# Nanobody mutations against a Pseudomonas DUF1413 protein

A phenylalanine in a loop is the only aromatic residue in a largely helical site on the target, a DUF1413 domain-containing protein from Pseudomonas.

Target sequence: MTQVIIDIPEELFSTISNRAQHSGHKFEEVALALLSLGATSLSADAEDAAMGDALLAAIVERAKKKPVNVEFTTRDLAEPAEWLRVTPATRKSVGRSFSKNVREGFVGTVVHTKRKTPQNKNIYVRRQD

Starting nanobody: QVQLQESGGGLVQPGGSLRLSCAASGSLAGIVAEGWYRQTPGNQRELVATIKGNGKTTYADSLKGRFTISRENAENTVYLQMNSLKPEDTAIYYCKYEVPRIDGSHLSYWGQGTQVTVSS

Predicted structure:
Amino acid sequence: MTQVIIDIPEELFSTISNRAQHSGHKFEEVALALLSLGATSLSADAEDAAMGDALLAAIVERAKKKPVNVEFTTRDLAEPAEWLRVTPATRKSVGRSFSKNVREGFVGTVVHTKRKTPQNKNIYVRRQD
Amino acid sequence: QVQLQESGGGLVQPGGSLRLSCAASGSLAGIVAEGWYRQTPGNQRELVATIKGNGKTTYADSLKGRFTISRENAENTVYLQMNSLKPEDTAIYYCKYEVPRIDGSHLSYWGQGTQVTVSS
């Protein structure tokens, strides 16, 4: 058992106290339950975000290695296993982030073609330096 | 996981030149900016030069004209050409890469530093 002393902001203290009073639980029981829930949620979110960052980085590397003038989408560059490791929401974030990074010049000479697939996905191409 | 390898430091006489290199390995989600910083004992790191993903460069005012930052995109390598070196340029030089994250934030990676010594 490890003991730690922390200062709790007044609004948070009141929230926990009110929840404890309403539920009939002790302050410490409510606090520990909230800490456990938060730790689980933050750990799962952090892992998904880390895998999303890894997927985005892999897509960027493969985009920069495409032959000049060969068109592609971000989905073309993802391996099935990588794709399945991230949540659907994170897959959308990868697509948006890649588009933004291309627009801002962060992805070598890769540019938007300003055309889309029938599924409304952006089409990209790598230009000569 | 990104790793930076600095090289090109060493001992040089006043008025001499050195070219520092910093190569990034690993997977990058893009390059927001690359930069060079330097540090002397007992002082904070100071900016030397930066180059943004779009190629725009920025230099510390006192170093403008003597130092040039450049990038080689094919190898994710950034350089610092240092000319007309003076003893006061003696420092540990660190490269920095700034990389975008999926959540819109930027993450900084630092090299381990390379010593530059300017003395007779």
């Amino acid at each position: 058992m490890t003991q730690v002393i922390i200062d709790i902001p007044e609004e948070l203290f009141s929230t926990i106290s009110n929840r404890a009073q309403h539920s009939g639980h002790k302050f410490e029981e409510v606090a520990l339950a909230l800490l456990s829930l938060g730790a689980t949620s933050l750990s799962a979110d952090a892992e998904d975000a880390a895998m999303g960052d890894a997927l985005l980085a892999a897509i960027v590397e493969r985009a920069k290695k495409k032959p000049v003038n060969v068109e592609f989408t971000t989905r073309d560059l993802a391996e099935p296993a990588e794709w399945l490791r991230v949540t659907p929401a994170t897959r959308k974030s990868v697509g948006r982030s890649f588009s933004k990074n291309v627009r801002e010049g962060f992805v070598g000479t890769v540019v938007h073609t300003k055309r889309k697939t029938p599924q409304n996905k952006n089409i990209y191409v790598r230009r000569q330096d | 996981q990104v790793q930076l390898q600095e090289s090109g430091g060493g001992l040089v006489q006043p008025g001499g030149s050195l070219r520092l290199s910093c190569a990034a390995s690993g997977s990058l989600a893009g390059i927001v900016a690359e930069g060079w910083y330097r540090q002397t004992p007992g002082n904070q790191r100071e900016l030397v030069a930066t180059i943004k993903g779009n190629g725009k460069t920025t230099y510390a005012d006192s170093l403008k004209g003597r130092f040039t930052i450049s990038r080689e995109n094919a190898e994710n390598t950034v350089y610092l050409q240092m000319n007309s070196l003076k003893p006061e340029d003696t420092a540990i030089y660190y490269c920095k890469y700034e990389v975008p994250r999926i959540d819109g934030s930027h993450l900084s990676y630092w090299g381990q530093g390379t010593q530059v010594t300017v003395s007779s």

All structures and binding effects described here are computed, not measured.

At the start, the binder's CDR1 lies against target L56, A57 and the loop phenylalanine, F106, while CDR3 reaches target D53, S93 and V94. Each step mutates the parent, the best design so far.

## L to F at position 28

Changing L to F at position 28 in CDR1 leaves predicted affinity about level. Either side chain only grazes target A57 and V60, so the ring finds no new surface to bury. Binder S27 and A29 lose their packing against target A57, and the parent is kept.

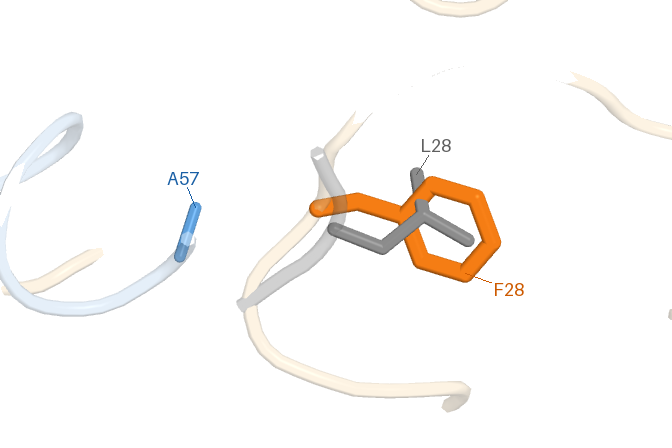
L to F at position 28, with the old side chain gray, the new one orange and target A57 blue. Throughout, dashed lines are the polar contacts of just the one model drawn; the discussion ignores those that don't recur across predictions.

## G to D at position 30, R to S at 101, I to S at 102

Predicted affinity falls sharply with these mutations, and they are dropped. In the parent's CDR3, R101 forms a salt bridge with target D53, and I102 rests against target G52, D53, S93 and V94. The variant cannot be placed reliably. Serine offers neither the charge nor the hydrophobic bulk, a likely cause, though the CDR1 mutation may contribute.

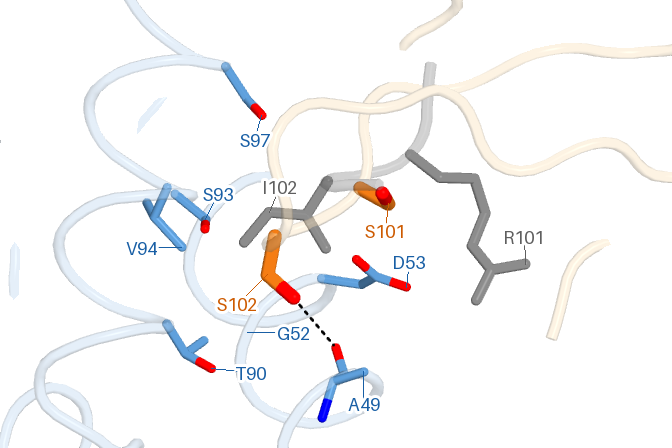
R to S at position 101 and I to S at 102, near target D53, S93 and V94.

## L to I at position 28, I to L at 31, V to N at 32

With these CDR1 mutations, predicted affinity rises, and the variant becomes the parent. Binder N32 keeps valine's contact with target F106, and its amide adds a hydrogen bond to target N101. The backbone at binder position 31 switches its hydrogen bond from target F106 to K64, while binder I28 only brushes target E61.

The nanobody also shifts. Its S27 and A29 give up contacts, its A33 and K52 settle against target F106, and K52 bonds to the backbone of target E104. The gain may come from this new seating, but no single mutation can be credited.

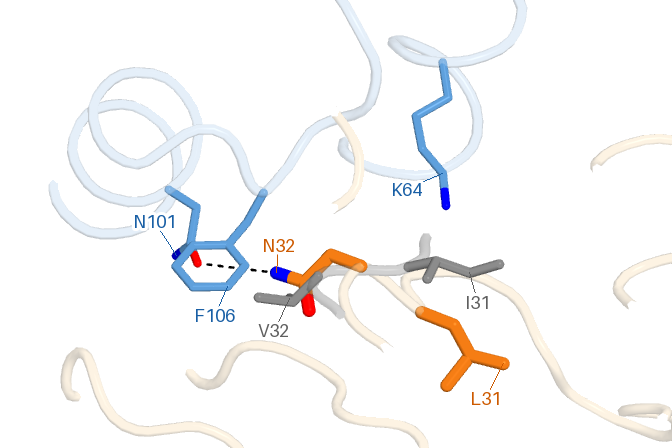
I to L at position 31 and V to N at 32 near target K64, N101 and F106, with the old binder overlaid on the new pose.

## G to S at position 30, G to V at 104

This pair brings a large fall in predicted affinity and is discarded. Parent G30 sits at the edge of target A57, V60 and E61, and the backbone of G104 in CDR3 hydrogen-bonds to target K100. Added side chains might crowd the interface or strain a loop, but the variant has no dependable pose to show this.

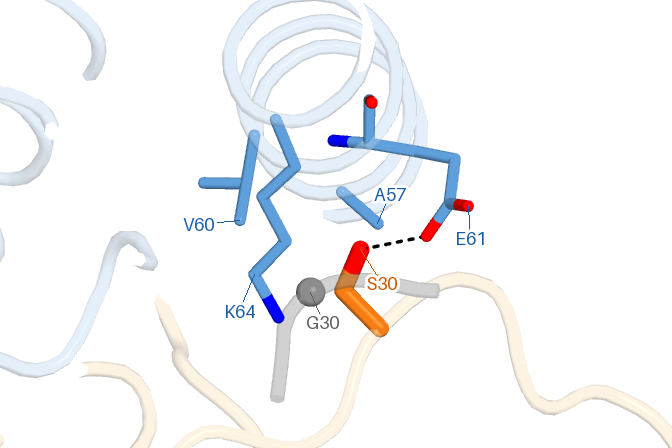
G to S at position 30, beside target A57, V60, E61 and K64.

## G to H at position 53, P to N at 100

Predicted affinity falls steeply, so the parent stays. Its G53 in CDR2 makes a backbone-to-backbone hydrogen bond with target G105, and its P100 in CDR3 lies against target L56. The variant's placement is uncertain. Histidine may be too large beside the target loop, and polar asparagine probably suits a leucine surface poorly.

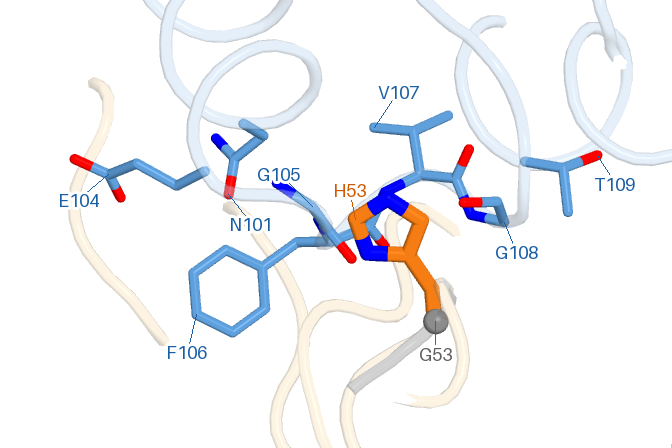
G to H at position 53, overlaid on the parent's pose near target G105, F106 and G108.

## E to Q at position 34

Mutating E to Q at position 34 in CDR1 makes predicted affinity rise, and Q34 is carried forward. Neither residue touches the target consistently, and the only new contact is binder K52 against target G105. Removing a negative charge might help near an acidic residue such as target E104, but the contacts do not establish a cause.

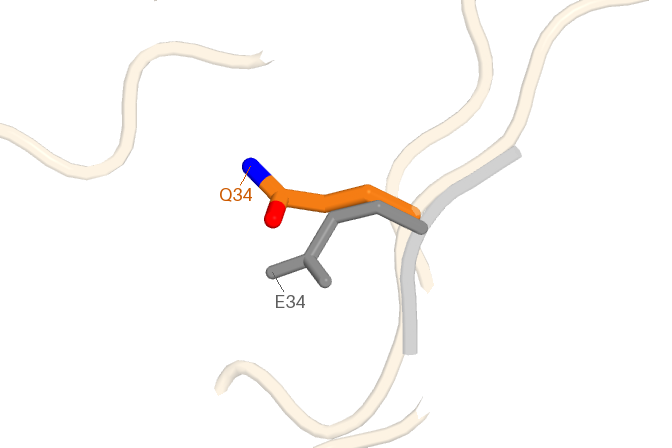
E to Q at position 34, with no target residue close enough to draw.

## P to A at position 100

With P to A at position 100, predicted affinity falls far below the parent's, and proline stays. Alanine loses the contact with target L56, and the binder moves. Its S27 and A29 pick up target E61 and L56 respectively, but its A33 leaves target F106 and its K52 releases target E104 and G105. The proline ring probably both covers the leucine and holds CDR3 in shape.

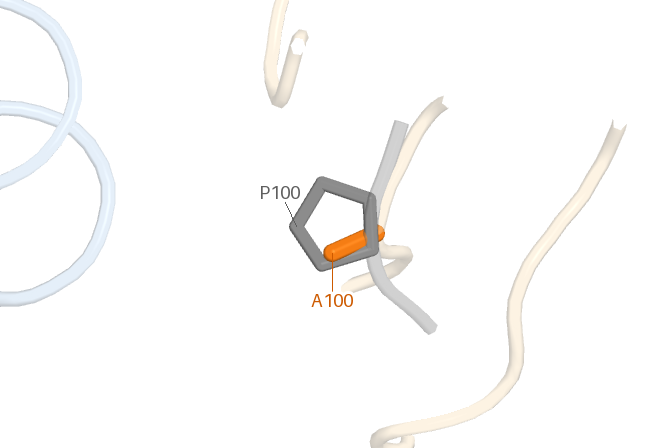
P to A at position 100, with the old binder overlaid on the new pose and no target residue close enough to draw.

## P to E at position 100

A large fall in predicted affinity follows P to E at position 100, which is not kept. Glutamate trades the packing on target L56 for a salt bridge to target K100. The pose shifts, with the same gains and losses elsewhere as for alanine. That two such different residues act alike suggests that losing proline is what matters.

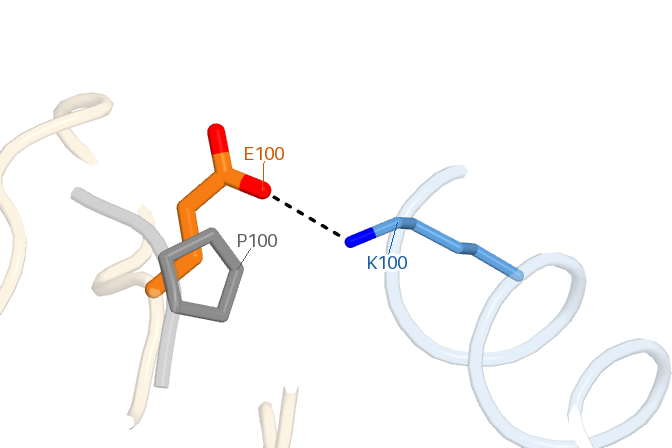
P to E at position 100 near target K100, with the old binder overlaid on the new pose.

## K to Y at position 52, G to N at 53, N to S at 54

Predicted affinity falls heavily after these CDR2 mutations, and the parent stands. Binder Y52 still meets target F106 but lacks lysine's contacts with target E104 and G105. Binder S54 loses the backbone hydrogen bonds to target G105 and G108, and binder A33 comes off target F106. Binder N53 gains packing on target K64 and a bond to the target F106 backbone, apparently too little to offset the looser hold on the loop.

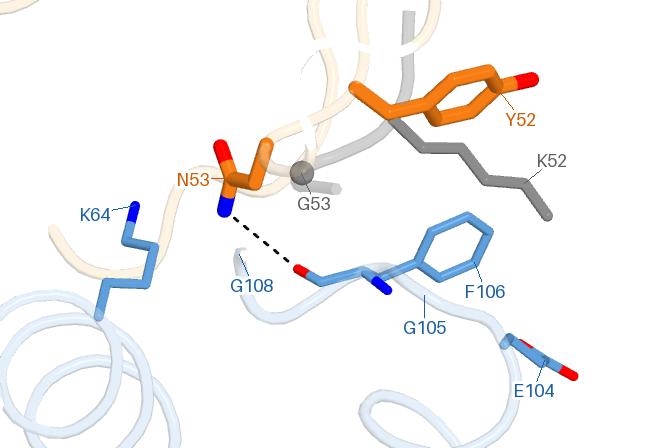
K to Y at position 52 and G to N at 53, with target K64, E104, G105 and F106.

## L to I at position 31, V to T at 99

Here predicted affinity rises, and both mutations join the parent. Binder position 31 returns to its starting isoleucine and keeps its backbone hydrogen bond to target K64. Position 99 in CDR3 makes no lasting target contact as either residue. The contacts leave the gain unexplained.

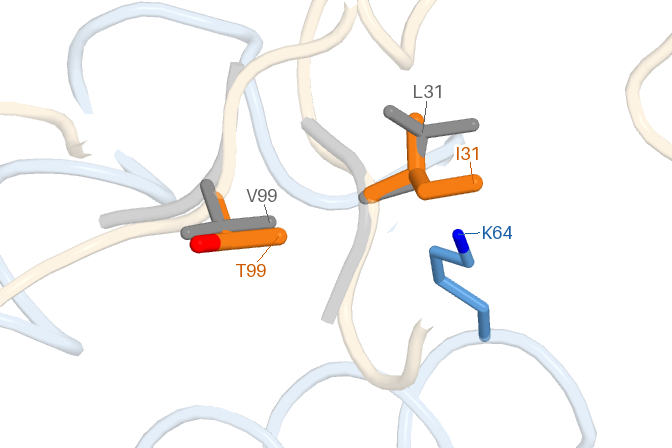
L to I at position 31 and V to T at 99, with target K64.

## R to Y at position 101

On changing R to Y at position 101, predicted affinity falls sharply, and arginine is retained. Binder R101 lies along target D53, forms a salt bridge with it, and bonds through its backbone to target S97. No reliable pose emerges with tyrosine. As this mutation stands alone, it suggests that a long, positive side chain is needed opposite the aspartate.

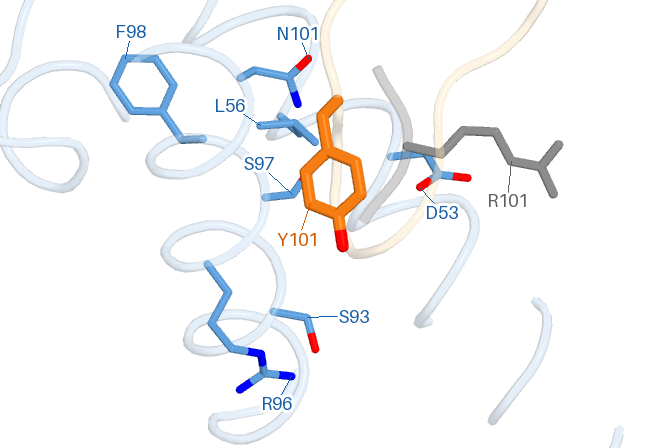
R to Y at position 101, overlaid on the parent's pose near target D53, L56 and S97.

## N to I at position 32, P to I at 100, I to F at 102

The result is a steep fall in predicted affinity, and none of these is kept. The variant, whose pose is unresolved, lacks both the amide that bonds to target N101 and the proline on target L56. Parent I102 nestles among target A49, G52, D53, L56, S93 and V94, where a phenyl ring may not fit. Losing proline could be enough by itself.

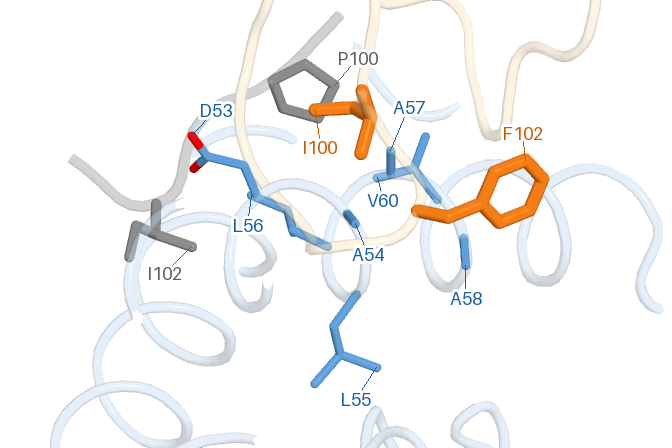
P to I at position 100 and I to F at 102, overlaid on the parent's pose near target D53, L56 and A57.

## G to Y at position 30, P to F at 100

Predicted affinity again falls a long way, leaving the parent in place. Its G30 backbone hydrogen-bonds to target E61, and its P100 touches target L56. Aromatic rings may crowd this helix, but the variant cannot be positioned with confidence, and the missing proline is also a plausible cause.

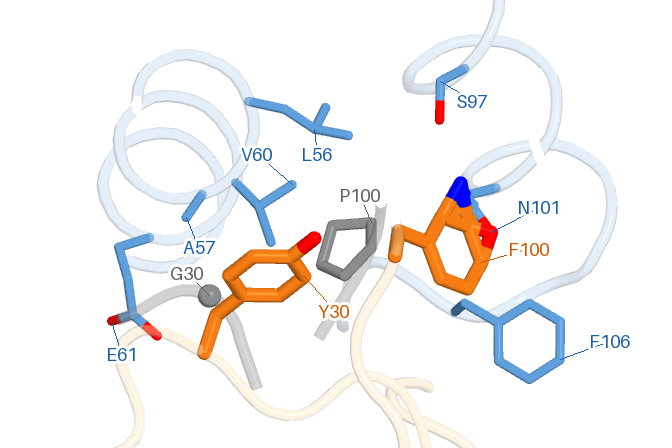
G to Y at position 30 and P to F at 100, near target L56, V60 and E61.

## N to M at position 32, G to T at 104

Predicted affinity holds roughly steady with this pair, so the parent is unchanged. Binder M32 replaces the hydrogen bond to target N101 with packing and still touches target F106. Binder T104 exchanges a backbone bond to target K100 for packing on target S97 and K100. Framework E75 gains a salt bridge to target K64, and binder P100 reaches target A57. The new contacts seem to balance the lost bonds.

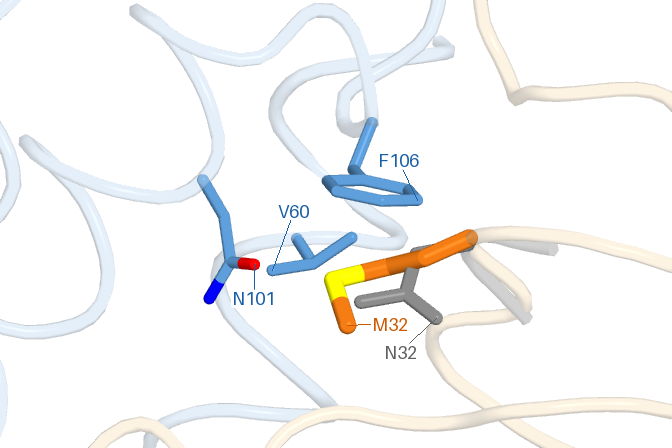
N to M at position 32, with target V60, N101 and F106.

## I to F at position 28, G to Y at 53, G to V at 104

With this set, predicted affinity falls greatly, and the variant, which has no trustworthy pose, is dropped. Parent I28 skims target E61, parent G53 skims the target loop, and parent G104 bonds to target K100. Phenylalanine at 28 is tolerated in the starting design, so the glycine replacements are likelier causes. Both V104 variants fare badly, yet the similarly shaped T104 is accepted, so size alone does not explain it.

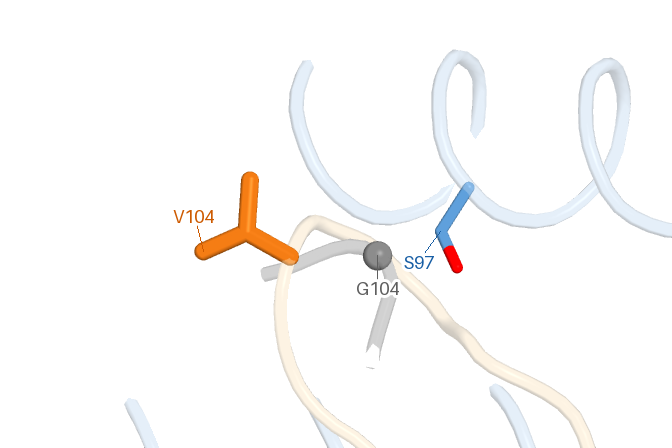
G to V at position 104, overlaid on the parent's pose near target S97.

## The final design

The best design carries L to I at position 28, V to N at 32, E to Q at 34 and V to T at 99. Its predicted affinity is far above the starting nanobody's, and its interface is modelled with confidence.

Final sequence: QVQLQESGGGLVQPGGSLRLSCAASGSIAGINAQGWYRQTPGNQRELVATIKGNGKTTYADSLKGRFTISRENAENTVYLQMNSLKPEDTAIYYCKYETPRIDGSHLSYWGQGTQVTVSS

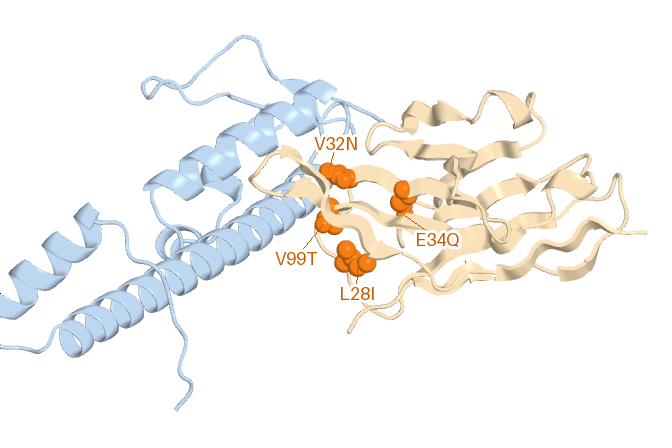
The final complex, with the target pale blue, the binder pale orange and side chains that differ from the start as orange spheres.

## What this target wants

The predictions favor a CDR3 with proline at 100 against target L56 and arginine at 101 against target D53, both supported by single mutations. An aliphatic I102 between the target helices also appears important, though it is only ever changed alongside other residues.

Around target F106, the favored binder has N32 bonding to target N101, a small A33 against the ring, and K52 and N54 holding the target loop's backbone. Methionine at 32 is tolerated together with threonine at 104. Away from direct contact, neutral Q34 is preferred to glutamate, and T99 is favored in combination with I31.

The predictions argue against replacing binder P100, even for a new salt bridge, or trading R101 for an aromatic residue. Side chains at binder G30 or G53, and valine at 104, also call for caution, although that evidence comes only from combined mutations.